Engineering a nanobody against a Facklamia accessory protein

The target is a putative bacteriocin transport accessory protein from Facklamia, or possibly one domain of it. The binding site comprises a β-strand, nearby loops and a helix face.

Target sequence: MNVNDFNEAVQHFNRIDSQEAKQLIEAREGNLVFVGRETCPYCRLFVGKLAEAAVTADLTVNFLHSQDSQDLKGTQAFRDQYELKTVPSLVFSDQNRIATVSDSAMTVEEIIAFARS

Starting nanobody (VHH): QVQLVESGGGLVQAGGSLRLSCAASGRTIDDYDMGWFRQAPGKEREIVGAISYNGKAKYYADSVRGRVTISRDYAQNTVYLQMNSLKPEDTAVYYCAAKRSDGLYILHREEDYSYWGQGTQVTVSS

Folding the sequences together gives this model.
């Protein structure tokens, strides 16, 4: 999967900045944040499965670019707060939990379970 | 099977820090998701945080968010809970728990945990 495939996949996601990511997670309303970038090979392997999970389970994916030059400090602060040392990463937040995972090898089923449990 | 022993509890002043350890024996915990729970007097037991068998997924309860970090050391067969900025309401018996991983990264359900330690007391004075 190449950079163009990544860019096509994320066109269906809700692109956000770091302040929006913080607000979405703090809202505790079942929001899912994806952190990644097109230049990361593991993100390119992951994004297709994430997009399929989103269609299959009707998930809204909020996409935070890990290296947006206009938002580097805020993005790093978000990643530090949630211990997102590597990309791709997912953060999920609802009334019961804030959970994180950094595993590009997740299957579509595992992504859906993470976002719906 | 798996046996879990907590340590590192004690008396600490508010604002202080404490690191709890959970040593596992009988089996390696490489295939186990690990959780920390606590029970304050007169309250139901609640999850504090959890880490997946491979360390790639984590969960933290609201009441401790931003103040705790869970980690695991596979070589020592041990899980840690680092607690910072402690408050009197953190006073509780803290339990380490384990469940055999199903690979789904669902970490927060107390009923899924089959193995439990005896607990270690943490007391936070004002």

Residues are numbered sequentially along each chain, without an antibody numbering scheme. All structures and binding outcomes here are computed rather than measured.

Initially, the binder's CDR2 loop lies along the strand, with K56 and K58 making backbone hydrogen bonds to target S102 and T100 and salt bridges to target D103 and E83. CDR3 reaches toward the helix. Each candidate is built on the best design so far, called the template, and compared with it. All changes are in the binder.

1. The first candidate is A57M/L104Y. In the template, A57 of CDR2 rests against target V101 on the strand, and L104 of CDR3 against target A113 on the helix. All told, the variant is predicted to bind far more weakly, and it is set aside. It has no reliable modelled pose. Both side chains grow, so crowding is possible, but neither change can be blamed alone.

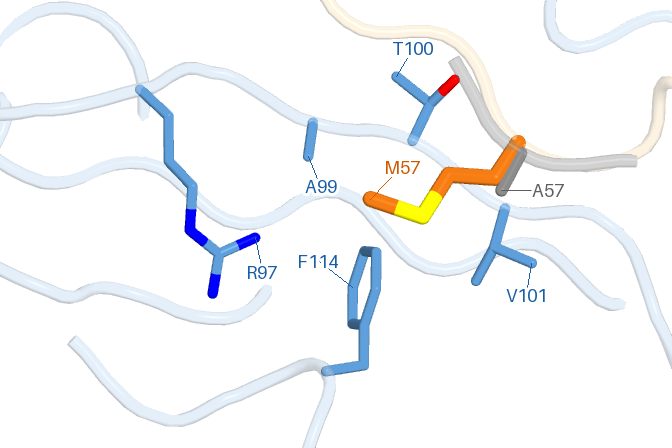
Close-up of A57M, with the old side chain gray, the new one orange, and target residues including A99, V101 and F114 blue. These views use one predicted model apiece and draw its polar contacts as dashes; the text follows the consensus of the predictions, so the two can differ.

2. A57R/Y105V replaces the alanine beside target V101 and a tyrosine that contacts target V101, D103 and M106, hydrogen bonding to D103. From what the model says, the pair likely diminishes binding greatly, so the template stays. No dependable complex emerges. Valine lacks tyrosine's reach and hydroxyl, while arginine brings charge to a nonpolar spot, and either could be costly.

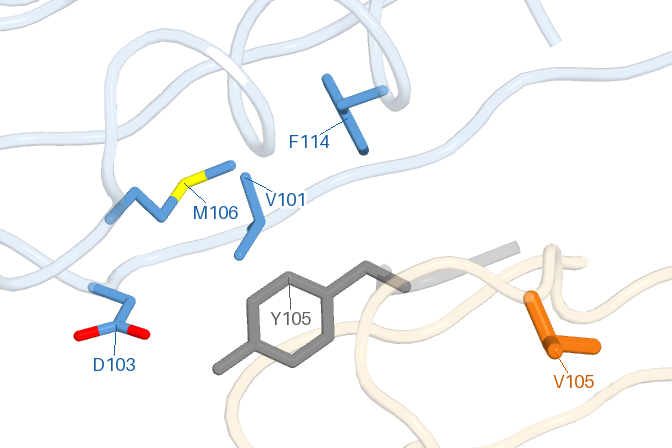
Y105V laid onto the template's pose, with target V101, D103, M106 and F114.

3. In Y59L/D112E, the old Y59 of CDR2 lies against target R97 and hydrogen bonds to the backbone of target N96, while D112 of CDR3 has no lasting contact. This variant, set against the template, is a far stronger predicted binder, and it becomes the template. L59 gives up the hydrogen bond but touches target A99 as well as R97, and binder R65 no longer sits near the like-charged target R28. Since E112 also stays off the target, leucine's fit against the strand is the likelier explanation, though it is not isolated.

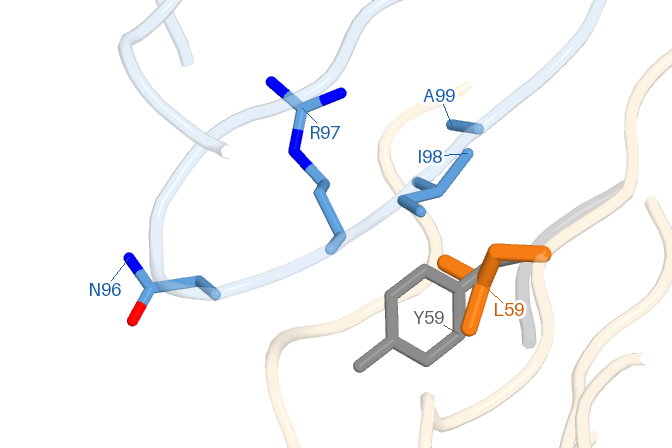
Y59L beside target N96, R97, I98 and A99.

4. K56L/R109E removes the lysine that pairs with target D103 and a CDR3 arginine that grazes target S117. All told, the variant is expected to bind more weakly, and it is dropped. L56 keeps the backbone bond to target S102 and still touches D103, but the salt bridge is gone. E109 has no stable partner, and binder I106 leaves S117. Losing positive charge near an acidic surface plausibly explains the decline.

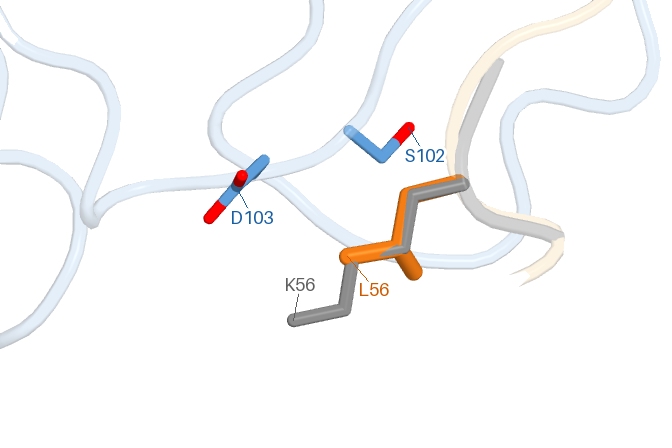
K56L beside target S102 and D103.

5. A57D/L104I alters the alanine on target V101 and the leucine that now lies against target E110 and A113. The model says that this likely diminishes binding sharply, and the template is retained. The binder cannot be placed with confidence. Burying a carboxylate beside valine would be unfavorable, although isoleucine's different branching may also matter.

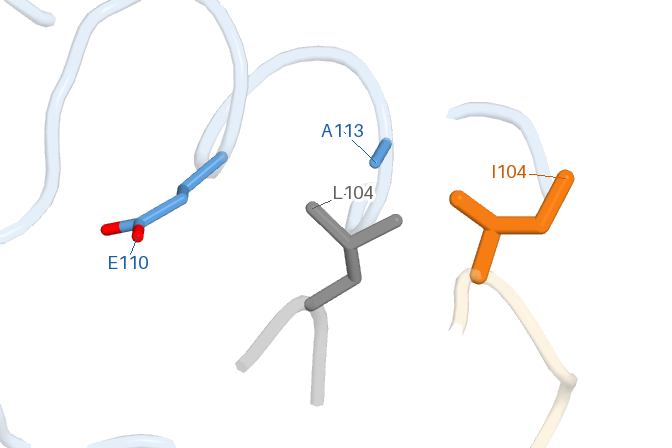
L104I laid onto the template's pose, with target E110 and A113.

6. L59Y/L104Y substitutes tyrosines for two leucines, the first touching target R97 and A99, the second target E110 and A113. Set against the template, the variant is a far weaker predicted binder and is discarded. Its pose is uncertain. Restoring Y59 may undo the gain of candidate 3, but L104Y could contribute too.

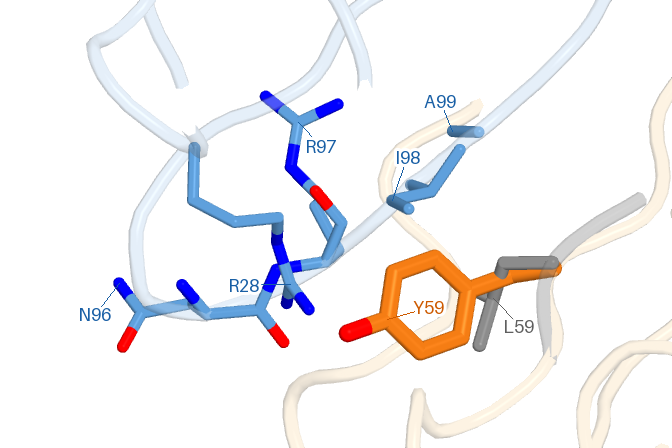
L59Y laid onto the template's pose, with target R28, N96, R97 and A99.

7. A57M/I106N changes the alanine against target V101 and a CDR3 isoleucine against target S117. All told, the variant binds more strongly in the model, and both changes enter the template. M57 keeps V101 and reaches target F114, whereas N106 makes no persistent contact. In the binder's framework, Y60 trades its hydrogen bond to target E83 for packing and backbone pairing with target I98, and D62 meets target Q95. Binder L104 and Y105 lose target A113 and V101, respectively. Flexible methionine may fill a nonpolar space between strand and helix, though either change could drive the rearrangement.

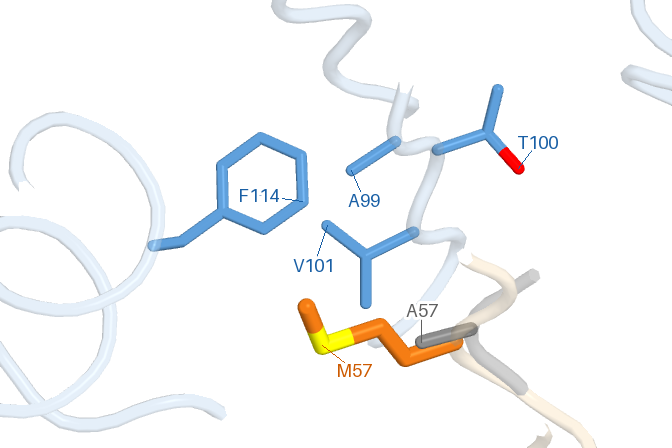
A57M among target A99, T100, V101 and F114.

8. L59Y/H108Y replaces the leucine on target R97 and A99 and a CDR3 histidine now resting on target S117. From what the model says, binding likely falls steeply, so neither change is kept. There is no trustworthy pose to inspect. The return of Y59 is a suspect, but a larger ring at 108 could also interfere.

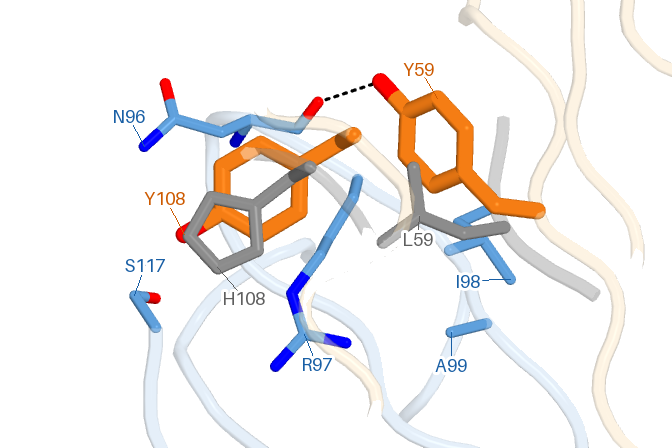
L59Y and H108Y with target R97, A99 and S117.

9. M57V/L59Y alters the methionine spanning target V101 and F114 and the leucine beside target R97 and A99. Compared with the template, which stays, this is a much weaker predicted binder. No clear binding arrangement is found. Valine is probably too short to reach F114, a loss that would add to any cost of Y59.

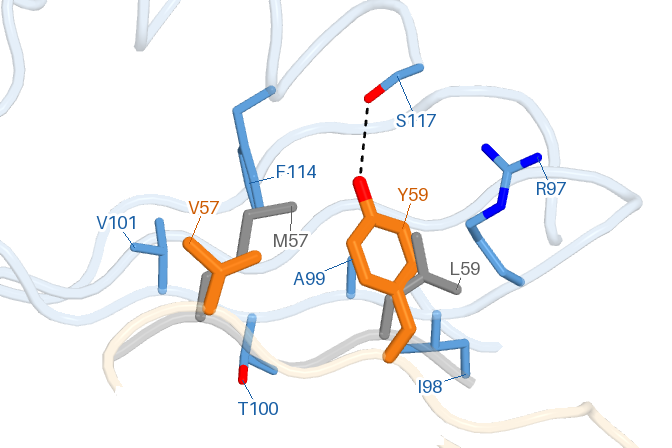
M57V and L59Y with target R97, A99, V101 and F114.

10. L59Y/N106S again replaces the leucine on target R97 and A99, along with an asparagine that has no regular partner. All told, the variant is predicted to bind far more weakly and is not retained. Its pose is unresolved. Because N106S is a modest change at a position without lasting contacts, suspicion falls mainly on Y59.

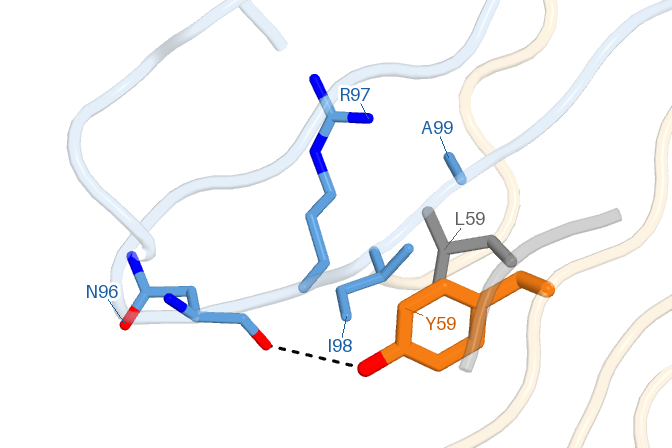
L59Y beside target N96, R97, I98 and A99.

11. N54D/Y105L changes a CDR2 asparagine that brushes target D103 and the tyrosine that hydrogen bonds to D103 while touching target M106 and E110. The model indicates that the pair likely diminishes binding greatly, leaving the template in place. D54 puts negative charge near D103, and L105 contacts target E110 and F114 without supplying the hydrogen bond. Repulsion and the loss of a donor probably both count against it.

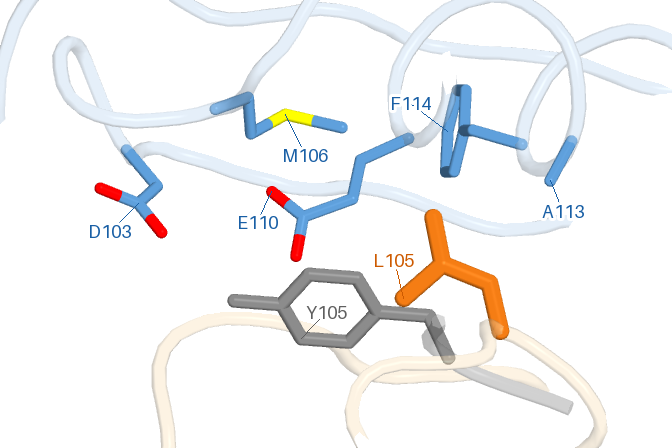
Y105L among target D103, M106, E110 and F114.

12. L59F/Y105W enlarges the leucine on target R97 and A99 and the tyrosine engaging target D103, M106 and E110. Set against the template, the variant is a far weaker binder by prediction and is dropped. The model settles on no convincing complex. Position 59 may accommodate rings poorly even without a hydroxyl, or tryptophan may be unable to reproduce tyrosine's bond to D103.

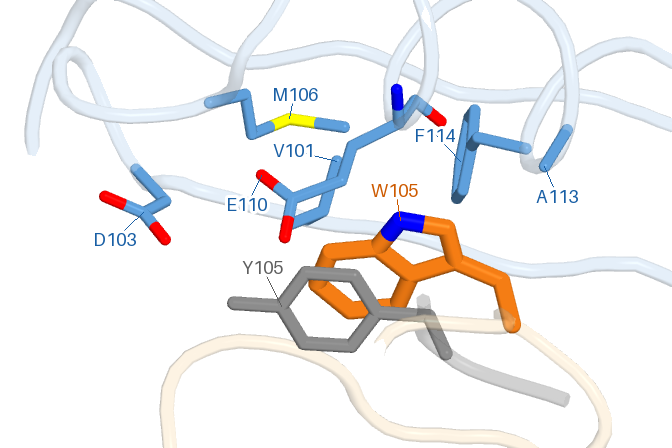
Y105W among target V101, D103, M106 and E110.

13. L59Y/L104F puts aromatic rings in place of the leucine on target R97 and A99 and the leucine now touching target E109. All told, computed binding is far weaker, and the template stands. Again the pose is unreliable. Tyrosine at 59 has fared badly with varied companions, which suggests a preference for leucine there and reveals little about F104.

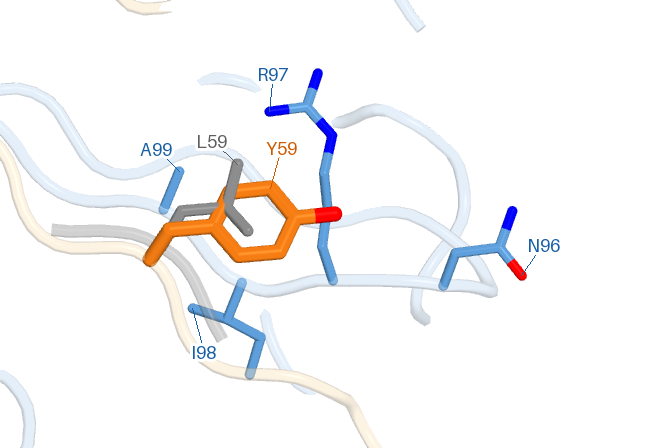
L59Y with target residues N96 through A99.

14. G55A/L104Y changes a CDR2 glycine with no sustained contact and the leucine on target E109. From what the model says, the pair likely enhances binding, and this candidate becomes the template. A55 remains off the target. Y104 lies against target V101, D103, M106 and E110 and takes over the hydrogen bond to D103 from binder Y105. Y105 gains target A113, while binder H108 loosens from target S117. The adjacent tyrosines seem to cover loop and helix more fully, although A55 might help by stiffening CDR2. L104Y also appears in candidates 1 and 6, where the accompanying Y59 may mask its value.

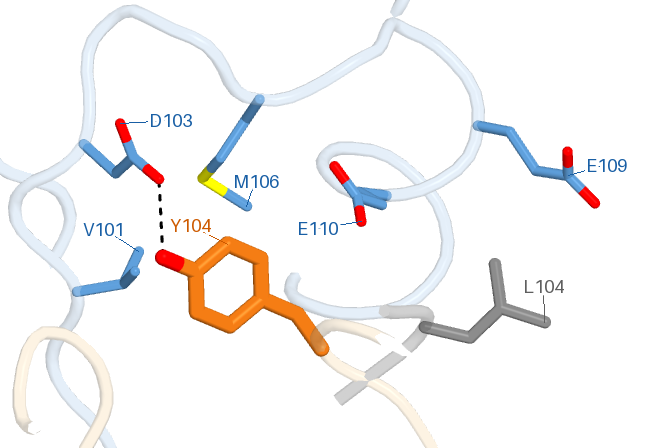
L104Y among target V101, D103, M106, E109 and E110.

15. Y104D/Y105R gives charges to both positions, where Y104 contacts target V101, D103, M106 and E110, and Y105 contacts target E109, E110 and A113. Set against the template, the variant is a far weaker predicted binder and is discarded. R105 forms salt bridges with target D103 and E110, but D104 only skims A113. The new ion pairs apparently cannot repay the lost aromatic packing, and the acidic patch may repel aspartate.

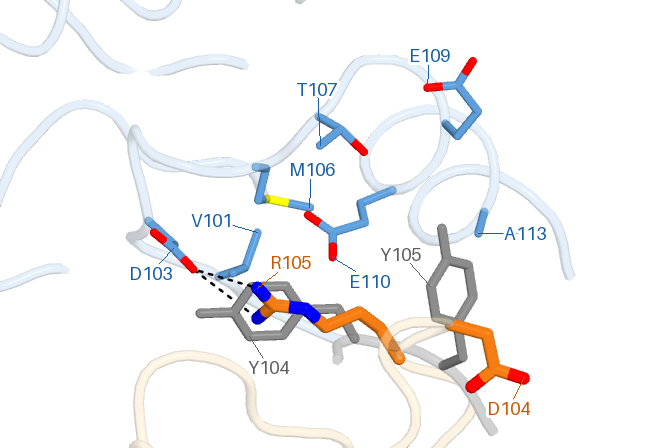
Y104D and Y105R with target D103, M106, E110 and A113.

16. Y104G/Y105V shrinks the same tyrosines, which together cover the target from V101 and D103 across to A113. All told, the variant is expected to bind far more weakly, and the tyrosines stay. No credible pose results. Small side chains presumably leave this surface uncovered, and glycine may also make CDR3 more mobile.

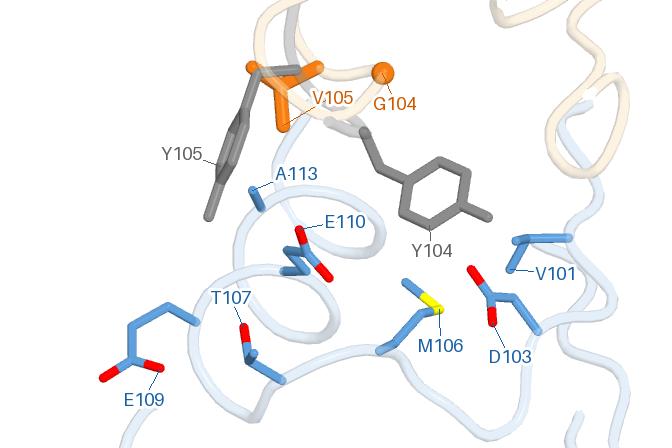
Y104G and Y105V with target V101, D103, M106, E110 and A113.

17. M57A/H108N changes the methionine on target V101 and F114 and a histidine now in only glancing contact with target S117. According to the model, the pair likely diminishes binding greatly, so it is not adopted. A57 keeps V101 but loses F114, and N108 meets target R97. Binder Y104 cedes its V101 contact and D103 hydrogen bond to Y105, which also gains target M106, while binder R65 loses its bond to the backbone of target I25. Methionine may therefore support the surrounding arrangement, though N108 could share responsibility.

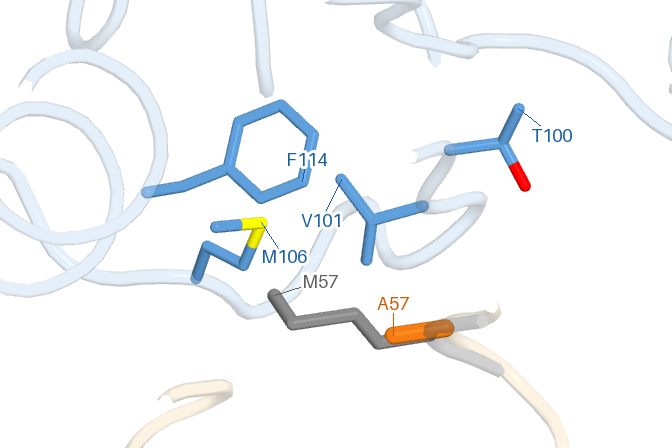
M57A among target T100, V101, M106 and F114.

18. M57Q/H108T replaces the same methionine, between target V101 and F114, and the histidine near target S117. The variant, set against the template, is a far weaker predicted binder and is set aside. Its position on the target is uncertain. Glutamine approaches methionine in length but is polar, suggesting that position 57 needs nonpolar character as well as reach, although the effect of T108 is not separated.

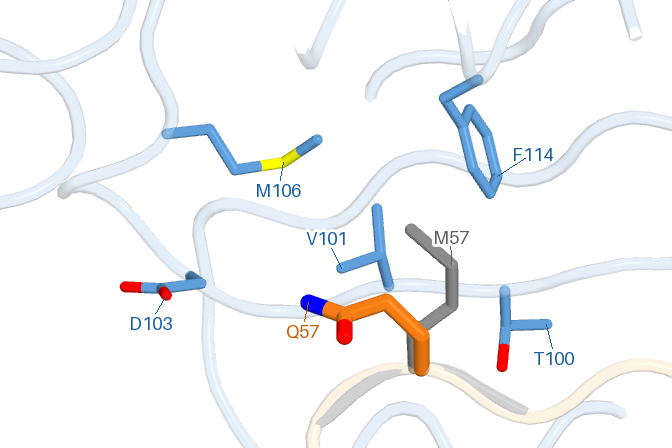
M57Q laid onto the template's pose, with target V101, M106 and F114.

The best design overall is candidate 14, which carries G55A/A57M/Y59L/L104Y/I106N/D112E and is predicted to bind far more strongly than the starting nanobody.

Final sequence: QVQLVESGGGLVQAGGSLRLSCAASGRTIDDYDMGWFRQAPGKEREIVGAISYNAKMKLYADSVRGRVTISRDYAQNTVYLQMNSLKPEDTAVYYCAAKRSDGYYNLHREEEYSYWGQGTQVTVSS

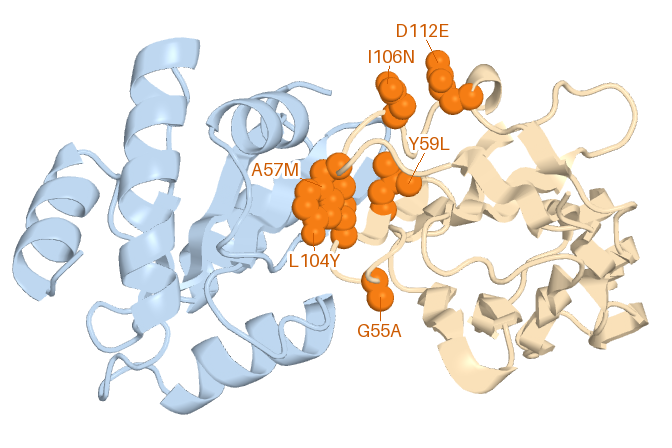
The final complex, with the target pale blue, the binder pale orange, and side chains that differ from the start as orange spheres.

Against this target, the predictions favor a binder that pairs its backbone along the strand, with K56, K58, Y60 and D62 bonding to target S102, T100, I98 and N96. Complementary charges flank this pairing: lysines at 56 and 58 for target D103 and E83, and aspartate at 62 for target R28. Binder R65 adds hydrogen bonds to target I25, S93 and D94, despite lying near R28.

The favored packing comes from a long nonpolar side chain at 57, reaching target V101 and F114, and leucine at 59, against target R97 and A99. In CDR3, tyrosine at 104 covers target V101 and M106 and bonds to D103, while tyrosine at 105 lies on the helix. Because changes come in pairs, these individual preferences are inferences. The predictions argue against rings at 59, short, polar or charged residues at 57, acidic residues near target D103, and exchanging the tyrosine pair for small or charged side chains.